The target is a flavodoxin domain-containing protein. Its site combines a largely nonpolar patch, formed by a helix and nearby loops, with a neighboring region of loops and strand that offers exposed backbone groups. The binder is a 65-residue minibinder with two helices and a C-terminal loop. All structures and binding changes described here are computed predictions, not measurements.

Target sequence: MNMVVVYYSGKGSNKFLAGKAADALDCEAVELKPRAPGLVMPATATKISFGNKPVTQDIAGFDRVVLCGPLYMGSIAAPCSDFIRKYGKAAKRIDFITCCGSTDEKKDDTFGYGRVFAKLKECLGSKAGEFEAFPIQLLLPEDKKNNDNEMMNTRMNDDNFNEAVQQRLYSFQSKLSR

Starting binder sequence: MKKNLTKKQREFLELKEEAKKEIKEILKIAKEAGLSEEELEDKMDELQESFIDKLGEIFPGSYDY

At the start, the binder's first helix lays F12, K16, K20, I23 and L27 along target M73, A45, T46, I48 and F50. Its second helix covers the target stretch from G38 to P42, with binder F51 also reaching A45 and M73. In the tail, binder F59 meets target F111, and residues 63 to 65 lie among target G10, K11, Y72, C99 to G101, M151 and M152. Each round mutates the best design so far and is compared with it.

Round 1 makes M44T and D64I, and predicted affinity is essentially unchanged. The shorter threonine in the second helix no longer reaches target A36. In the tail, isoleucine gives up the aspartate's hydrogen bond to target Y72 but adds contact with M41, while binder Y65 loses some of its contacts. These effects may cancel, and the starting design stays.

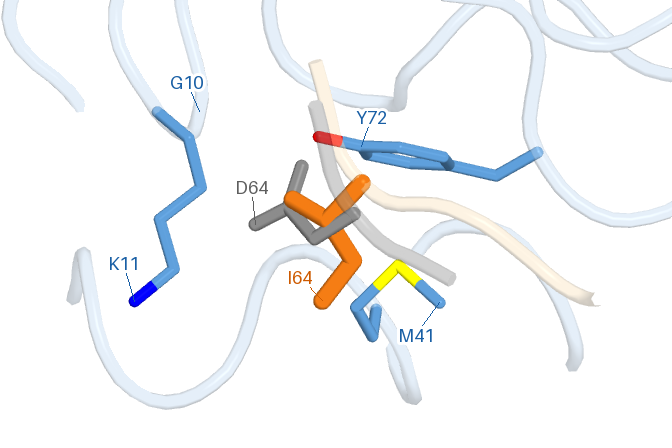
D64I beside target G10, K11, M41 and Y72, with the old side chain gray, the new one orange and target residues blue. The close-ups each come from a single predicted structure, whose polar contacts are dashed; the text goes by what most predictions agree on, which may be fewer bonds.

Round 2 brings L27A and Q48D, with a large predicted loss. Alanine still touches target F50. Binder Q48 had rested against target G38, M41 and P42 and hydrogen-bonded to the backbone of V40 and M41; aspartate keeps only G38. An unpaired charge beside a nonpolar surface is plausibly costly, though the smaller residue at 27 may contribute. Both are dropped.

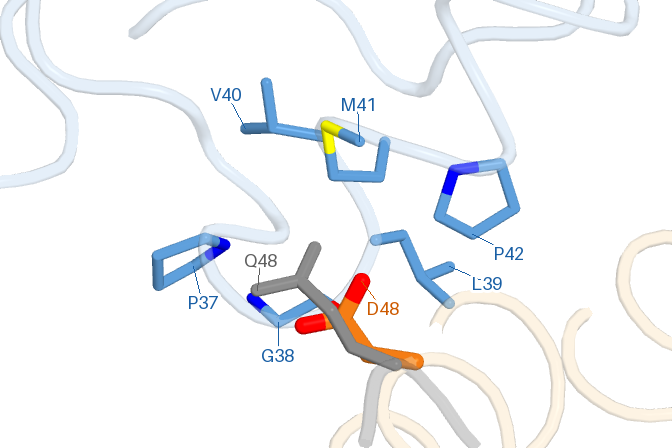
Q48D beside the target stretch from P37 to P42.

In round 3, L47F and F51L make predicted affinity much lower, and the binder cannot be placed reliably. These second-helix positions had covered target L39, M41, P42, A45 and M73. Exchanging the ring and the leucine preserves composition, so the failure suggests that shape matters here as well as hydrophobicity.

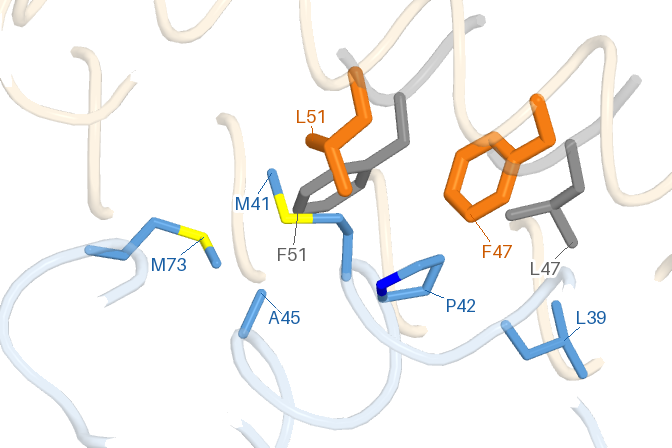
F51L and L47F with target L39, M41, P42, A45 and M73.

Round 4 changes the tail with D64F and Y65Q, giving a predicted gain. Phenylalanine trades the aspartate's hydrogen bonds for nonpolar contact with target M41 and Y72. Glutamine stays against target C99 and C100, reaches I136, hydrogen-bonds to S13, and pairs its backbone with G10 as well as K11. Binder Y63 also picks up a hydrogen bond to target D148. Either mutation could be responsible, and both enter the best design so far.

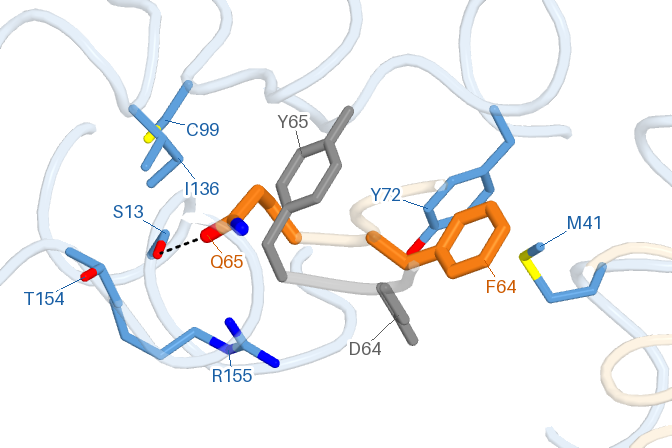
Y65Q and D64F among target S13, M41, Y72, C99 and I136.

F12Y and M44Y follow in round 5, and predicted affinity is lower. In the first helix, Y12 keeps target M73 but loses F111; in the second, Y44 keeps L39 but loses G38. Binder Y63 also trades target D148 for the G101 backbone. Neither new hydroxyl finds a hydrogen bond on the target, which may explain the loss, and neither mutation is kept.

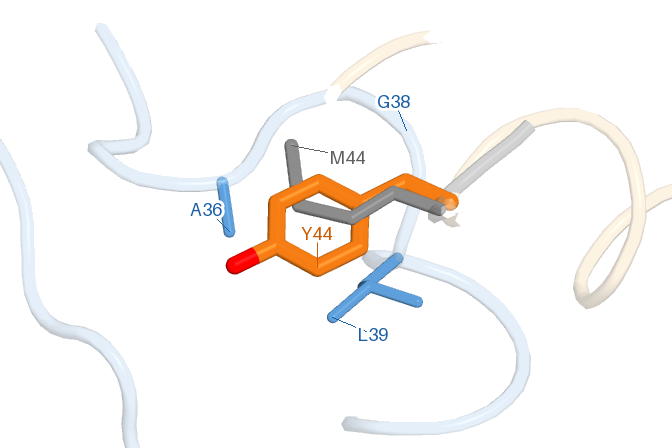
M44Y near target A36, G38 and L39.

Round 6 tries Q48F and Q65M. The predicted loss is large, and the modelled complex is too uncertain to read contacts from. Both glutamines had made hydrogen bonds, 48 to the backbone of target V40 and M41 and 65 to S13. Losing these, or fitting a bulky ring at 48, could be the problem.

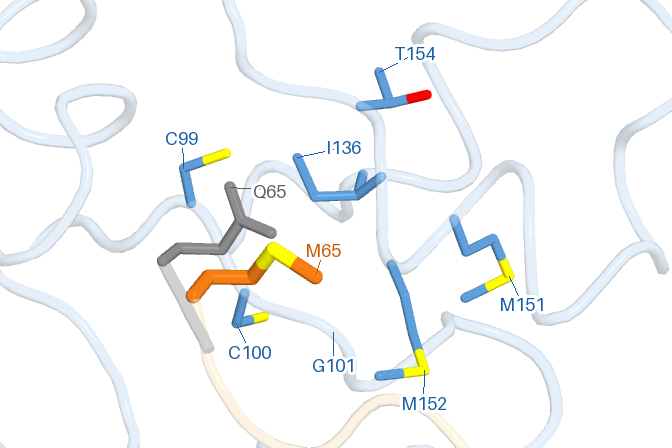
Q65M among target C99, C100, I136, M151 and M152.

With L27W and Q65L in round 7, predicted affinity is lower. Tryptophan makes fuller contact with target F50 than the leucine did. L65 keeps target C99, C100 and I136 but loses the hydrogen bonds to S13 and G10, and binder Y63 leaves target D148. The lost polar contacts may outweigh the added packing, and the round 4 design stands.

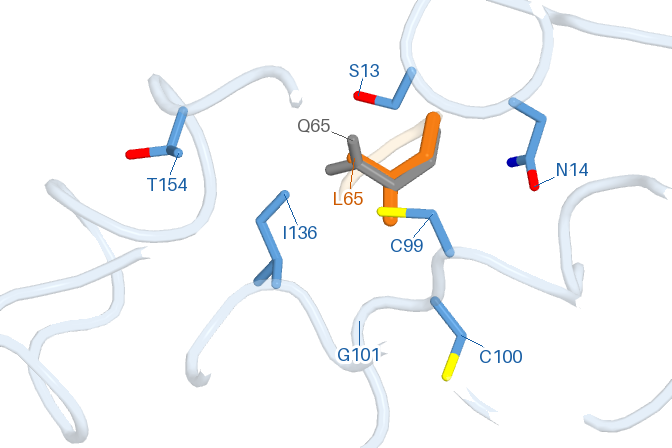
Q65L with target S13, C99, C100 and I136.

Round 8 introduces I26L and L55F, and predicted affinity is higher. Position 26, in the first helix, has no lasting contact with the target in either form. At 55, in the second helix, leucine touched only target M73, whereas phenylalanine spans M73 and F111. Binder F64 also reaches M73, and L27 settles against target F50. A fuller cluster of rings around the methionine is a likely explanation, although I26L could act indirectly. Both carry forward.

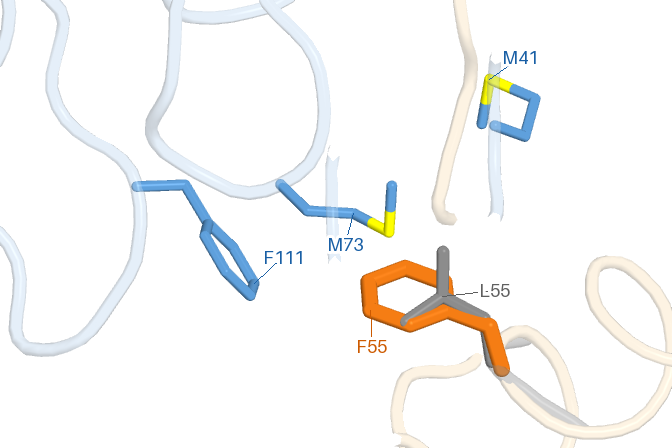
L55F beside target M41, M73 and F111.

Round 9 pairs I23W with F64M, for a large predicted loss and no dependable binding geometry. Binder I23 had fitted against target I48 and F50, and F64 against M41, Y72 and M73. Tryptophan may be too bulky for the first spot, or flexible methionine a poor substitute for the ring at the second.

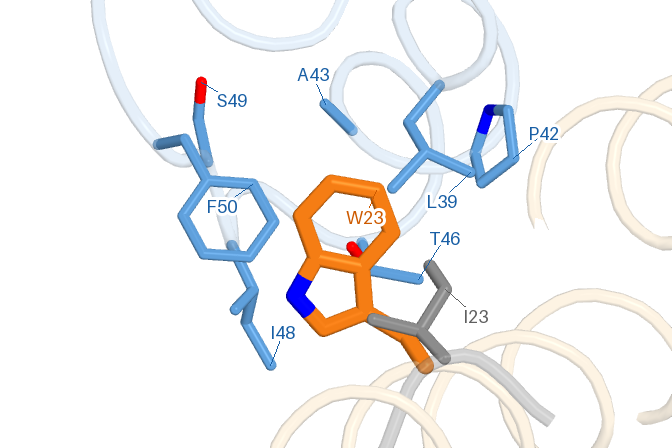
I23W near target P42, T46, I48 and F50.

F59P and Q65K, in round 10, leave predicted affinity far lower and the binder's position unresolved. Proline removes the ring that met target F111 and constrains the loop. Lysine puts a charge where glutamine had hydrogen-bonded to target S13 and the T154 backbone, next to nonpolar I136. Either could unseat the tail.

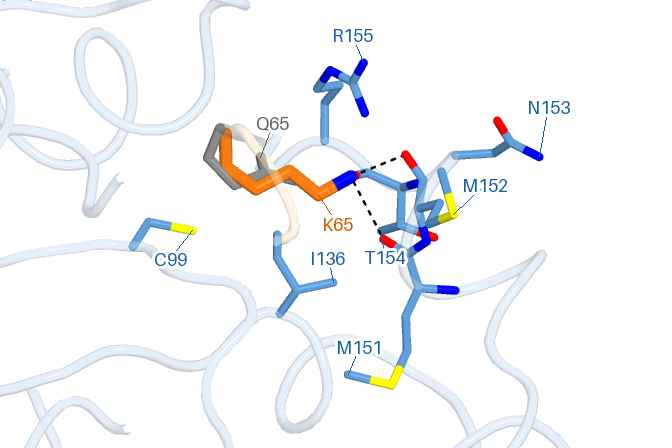
Q65K among target C99, I136, T154 and R155.

Round 11 makes Q48G and Y63I, and the result is a predicted gain. Glycine gives up the glutamine's hydrogen bonds and only grazes target G38, L39 and P42. Isoleucine keeps the tyrosine's contacts with target G101, M151 and M152, without its hydrogen bond to G101. The contacts do not explain the gain, but they do show that the hydrogen bonds at 48 are dispensable here. This becomes the best design so far.

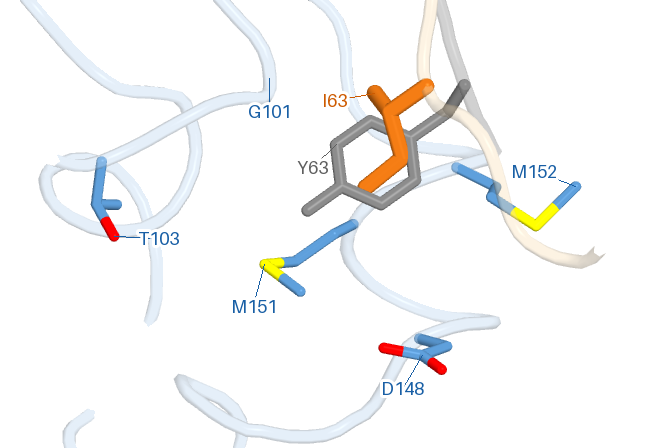
Y63I beside target G101, M151 and M152.

Round 12 tests I52V and I63Y, and predicted affinity holds level. Valine, in the second helix, still touches target M41, and the restored tyrosine recovers its hydrogen bond to the G101 backbone. This hints that Q48G drove the previous gain, although I52V prevents a clean comparison. The round 11 design stays.

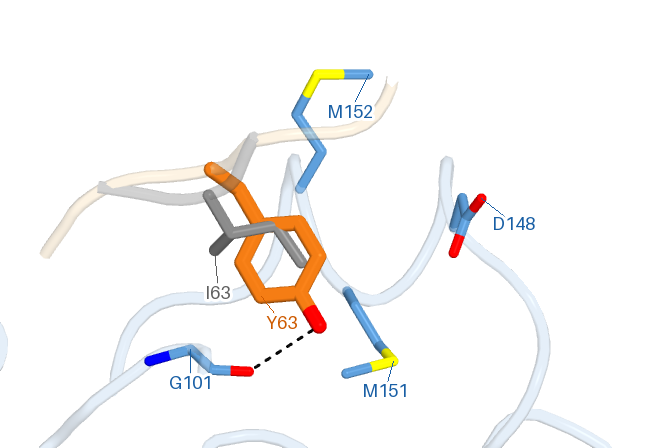
I63Y with target G101, D148, M151 and M152.

In round 13, G61N accompanies I63Y, with no appreciable change in predicted affinity. Binder G61 had only brushed target M152; now both N61 and Y63 hydrogen-bond to target D148. Such bonds may do little more than replace bonds to water. Neither mutation is adopted.

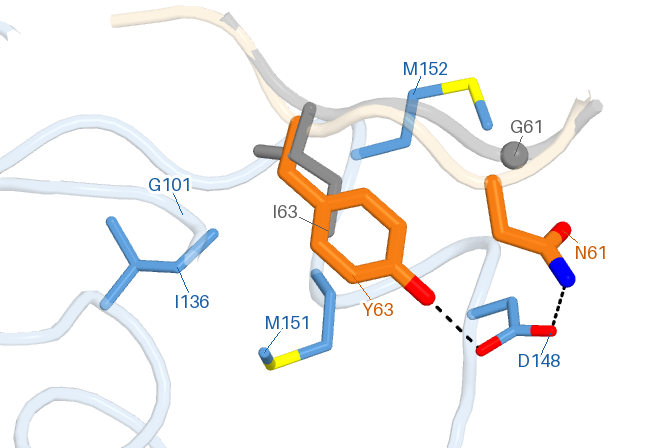
I63Y and G61N near target G101, D148, M151 and M152.

K24F and F59Y in round 14 also leave predicted affinity about the same. F24 adds a first-helix contact with target I48, where lysine had nothing steady, and Y59 meets target F111 as phenylalanine did. The extra contact brings no evident benefit, and the best design so far is unchanged.

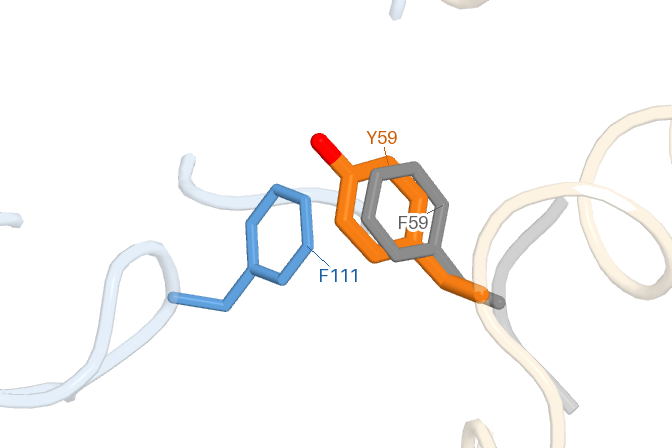
F59Y beside target F111.

Round 15 combines F59Y and G61N, producing a predicted loss. Y59 still meets target F111, but N61 now touches M151 rather than D148, and the binder shifts. Despite some new contacts, binder F12 loses target A45, I23 loses F50 and F51 loses M41. Each mutation was tolerated with another partner, so together they may reshape the loop enough to disturb the helices. Both are discarded.

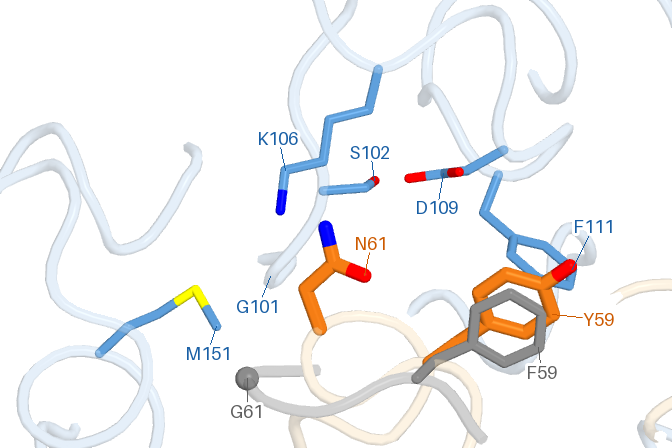
G61N and F59Y near target G101, F111 and M151, with the old binder laid onto the new pose.

For A19L and Q65I in round 16, predicted affinity is lower. In the first helix, leucine presses against target P42 and T46, which alanine only skimmed, but binder F12 loses target A45 and I23 loses I48. I65 keeps target C99, C100 and I136 while trading the hydrogen bonds to G10, K11, S13 and T154 for one to Y72. Binder K2 also comes near the like charge of target R115. As with leucine, a nonpolar residue at 65 seems to serve only part of its surroundings.

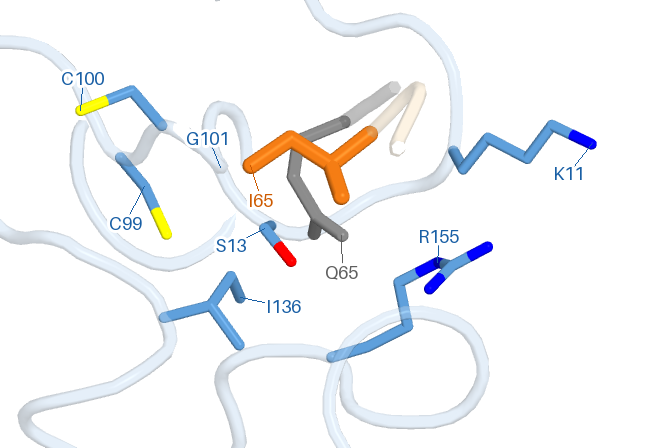
Q65I among target K11, S13, C99, C100 and I136.

Round 17 makes L27F and F59L, and a large predicted loss follows. Locally, each adds a contact: F27 reaches target L39 as well as F50, and L59 reaches M73 as well as F111. However, binder F51 loses target M41 and P42, and M44 loses A36. New contacts at the ends may come at the expense of the center.

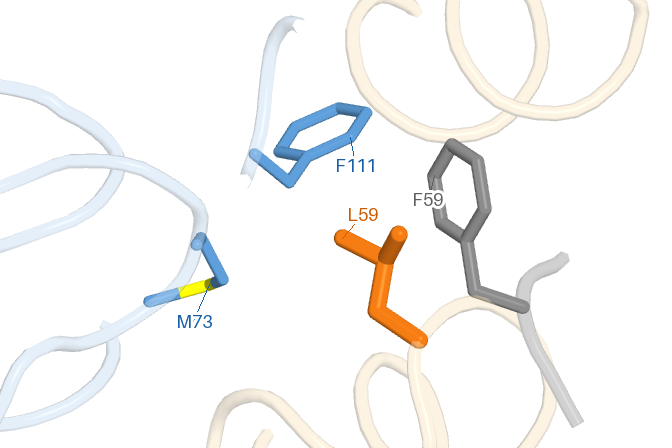
F59L with target M73 and F111.

K20E and F59L, in round 18, make predicted affinity much lower, with no trustworthy placement of the binder. Binder K20 had lain against target T46 and I48; glutamate shortens that side chain and reverses its charge. F59L recurs in a large loss, which suggests that the ring facing target F111 matters, though K20E may add its own cost.

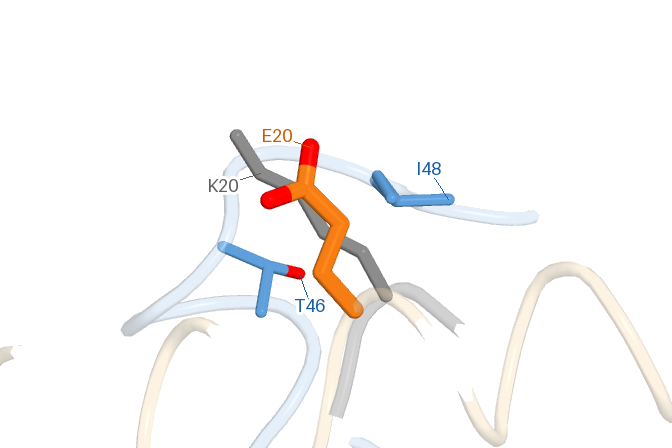
K20E beside target T46 and I48.

The best design overall is the one from round 11, carrying I26L, Q48G, L55F, Y63I, F64 in place of the original aspartate, and Y65Q. Its modelled interface is confident, and it shows a large predicted gain over the start.

Final binder sequence: MKKNLTKKQREFLELKEEAKKEIKELLKIAKEAGLSEEELEDKMDELGESFIDKFGEIFPGSIFQ

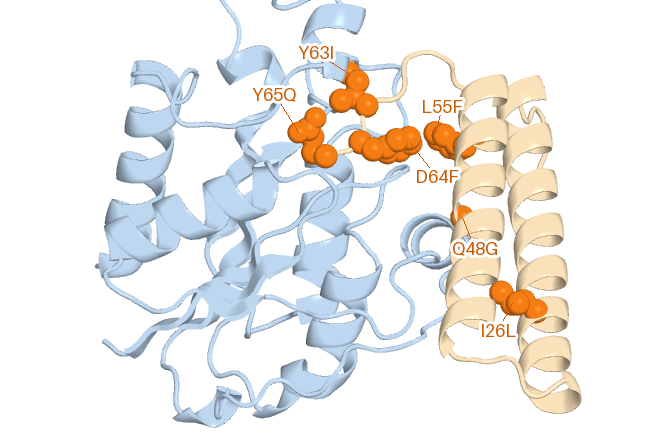
The final complex, with the target pale blue, the binder pale orange and side chains that differ from the start as orange spheres.

The predictions favor a closely fitted nonpolar interface, with the caution that every mutation was tested in a pair. Binder L47 and F51 cover the target surface from L39 to A45, while I23 and L27 meet target I48 and F50, and K20 lies along T46 and I48. Phenylalanines at binder 12, 55 and 59 gather around target M73 and F111, and another at 64 meets M41 and Y72. At the tail's end, the favored residue is glutamine at 65, which can both lie against target C99, C100 and I136 and hydrogen-bond to S13. Glycine suits binder 48, and 63 accepts isoleucine or tyrosine against target M151 and M152.

The predictions argue against aspartate or phenylalanine at 48, exchanging the side chains at 47 and 51, removing the ring at 59, and replacing Q65 with a nonpolar or positively charged residue. Extra contacts at the edges deserve little weight, especially when they pull the binder's helices away from the central patch.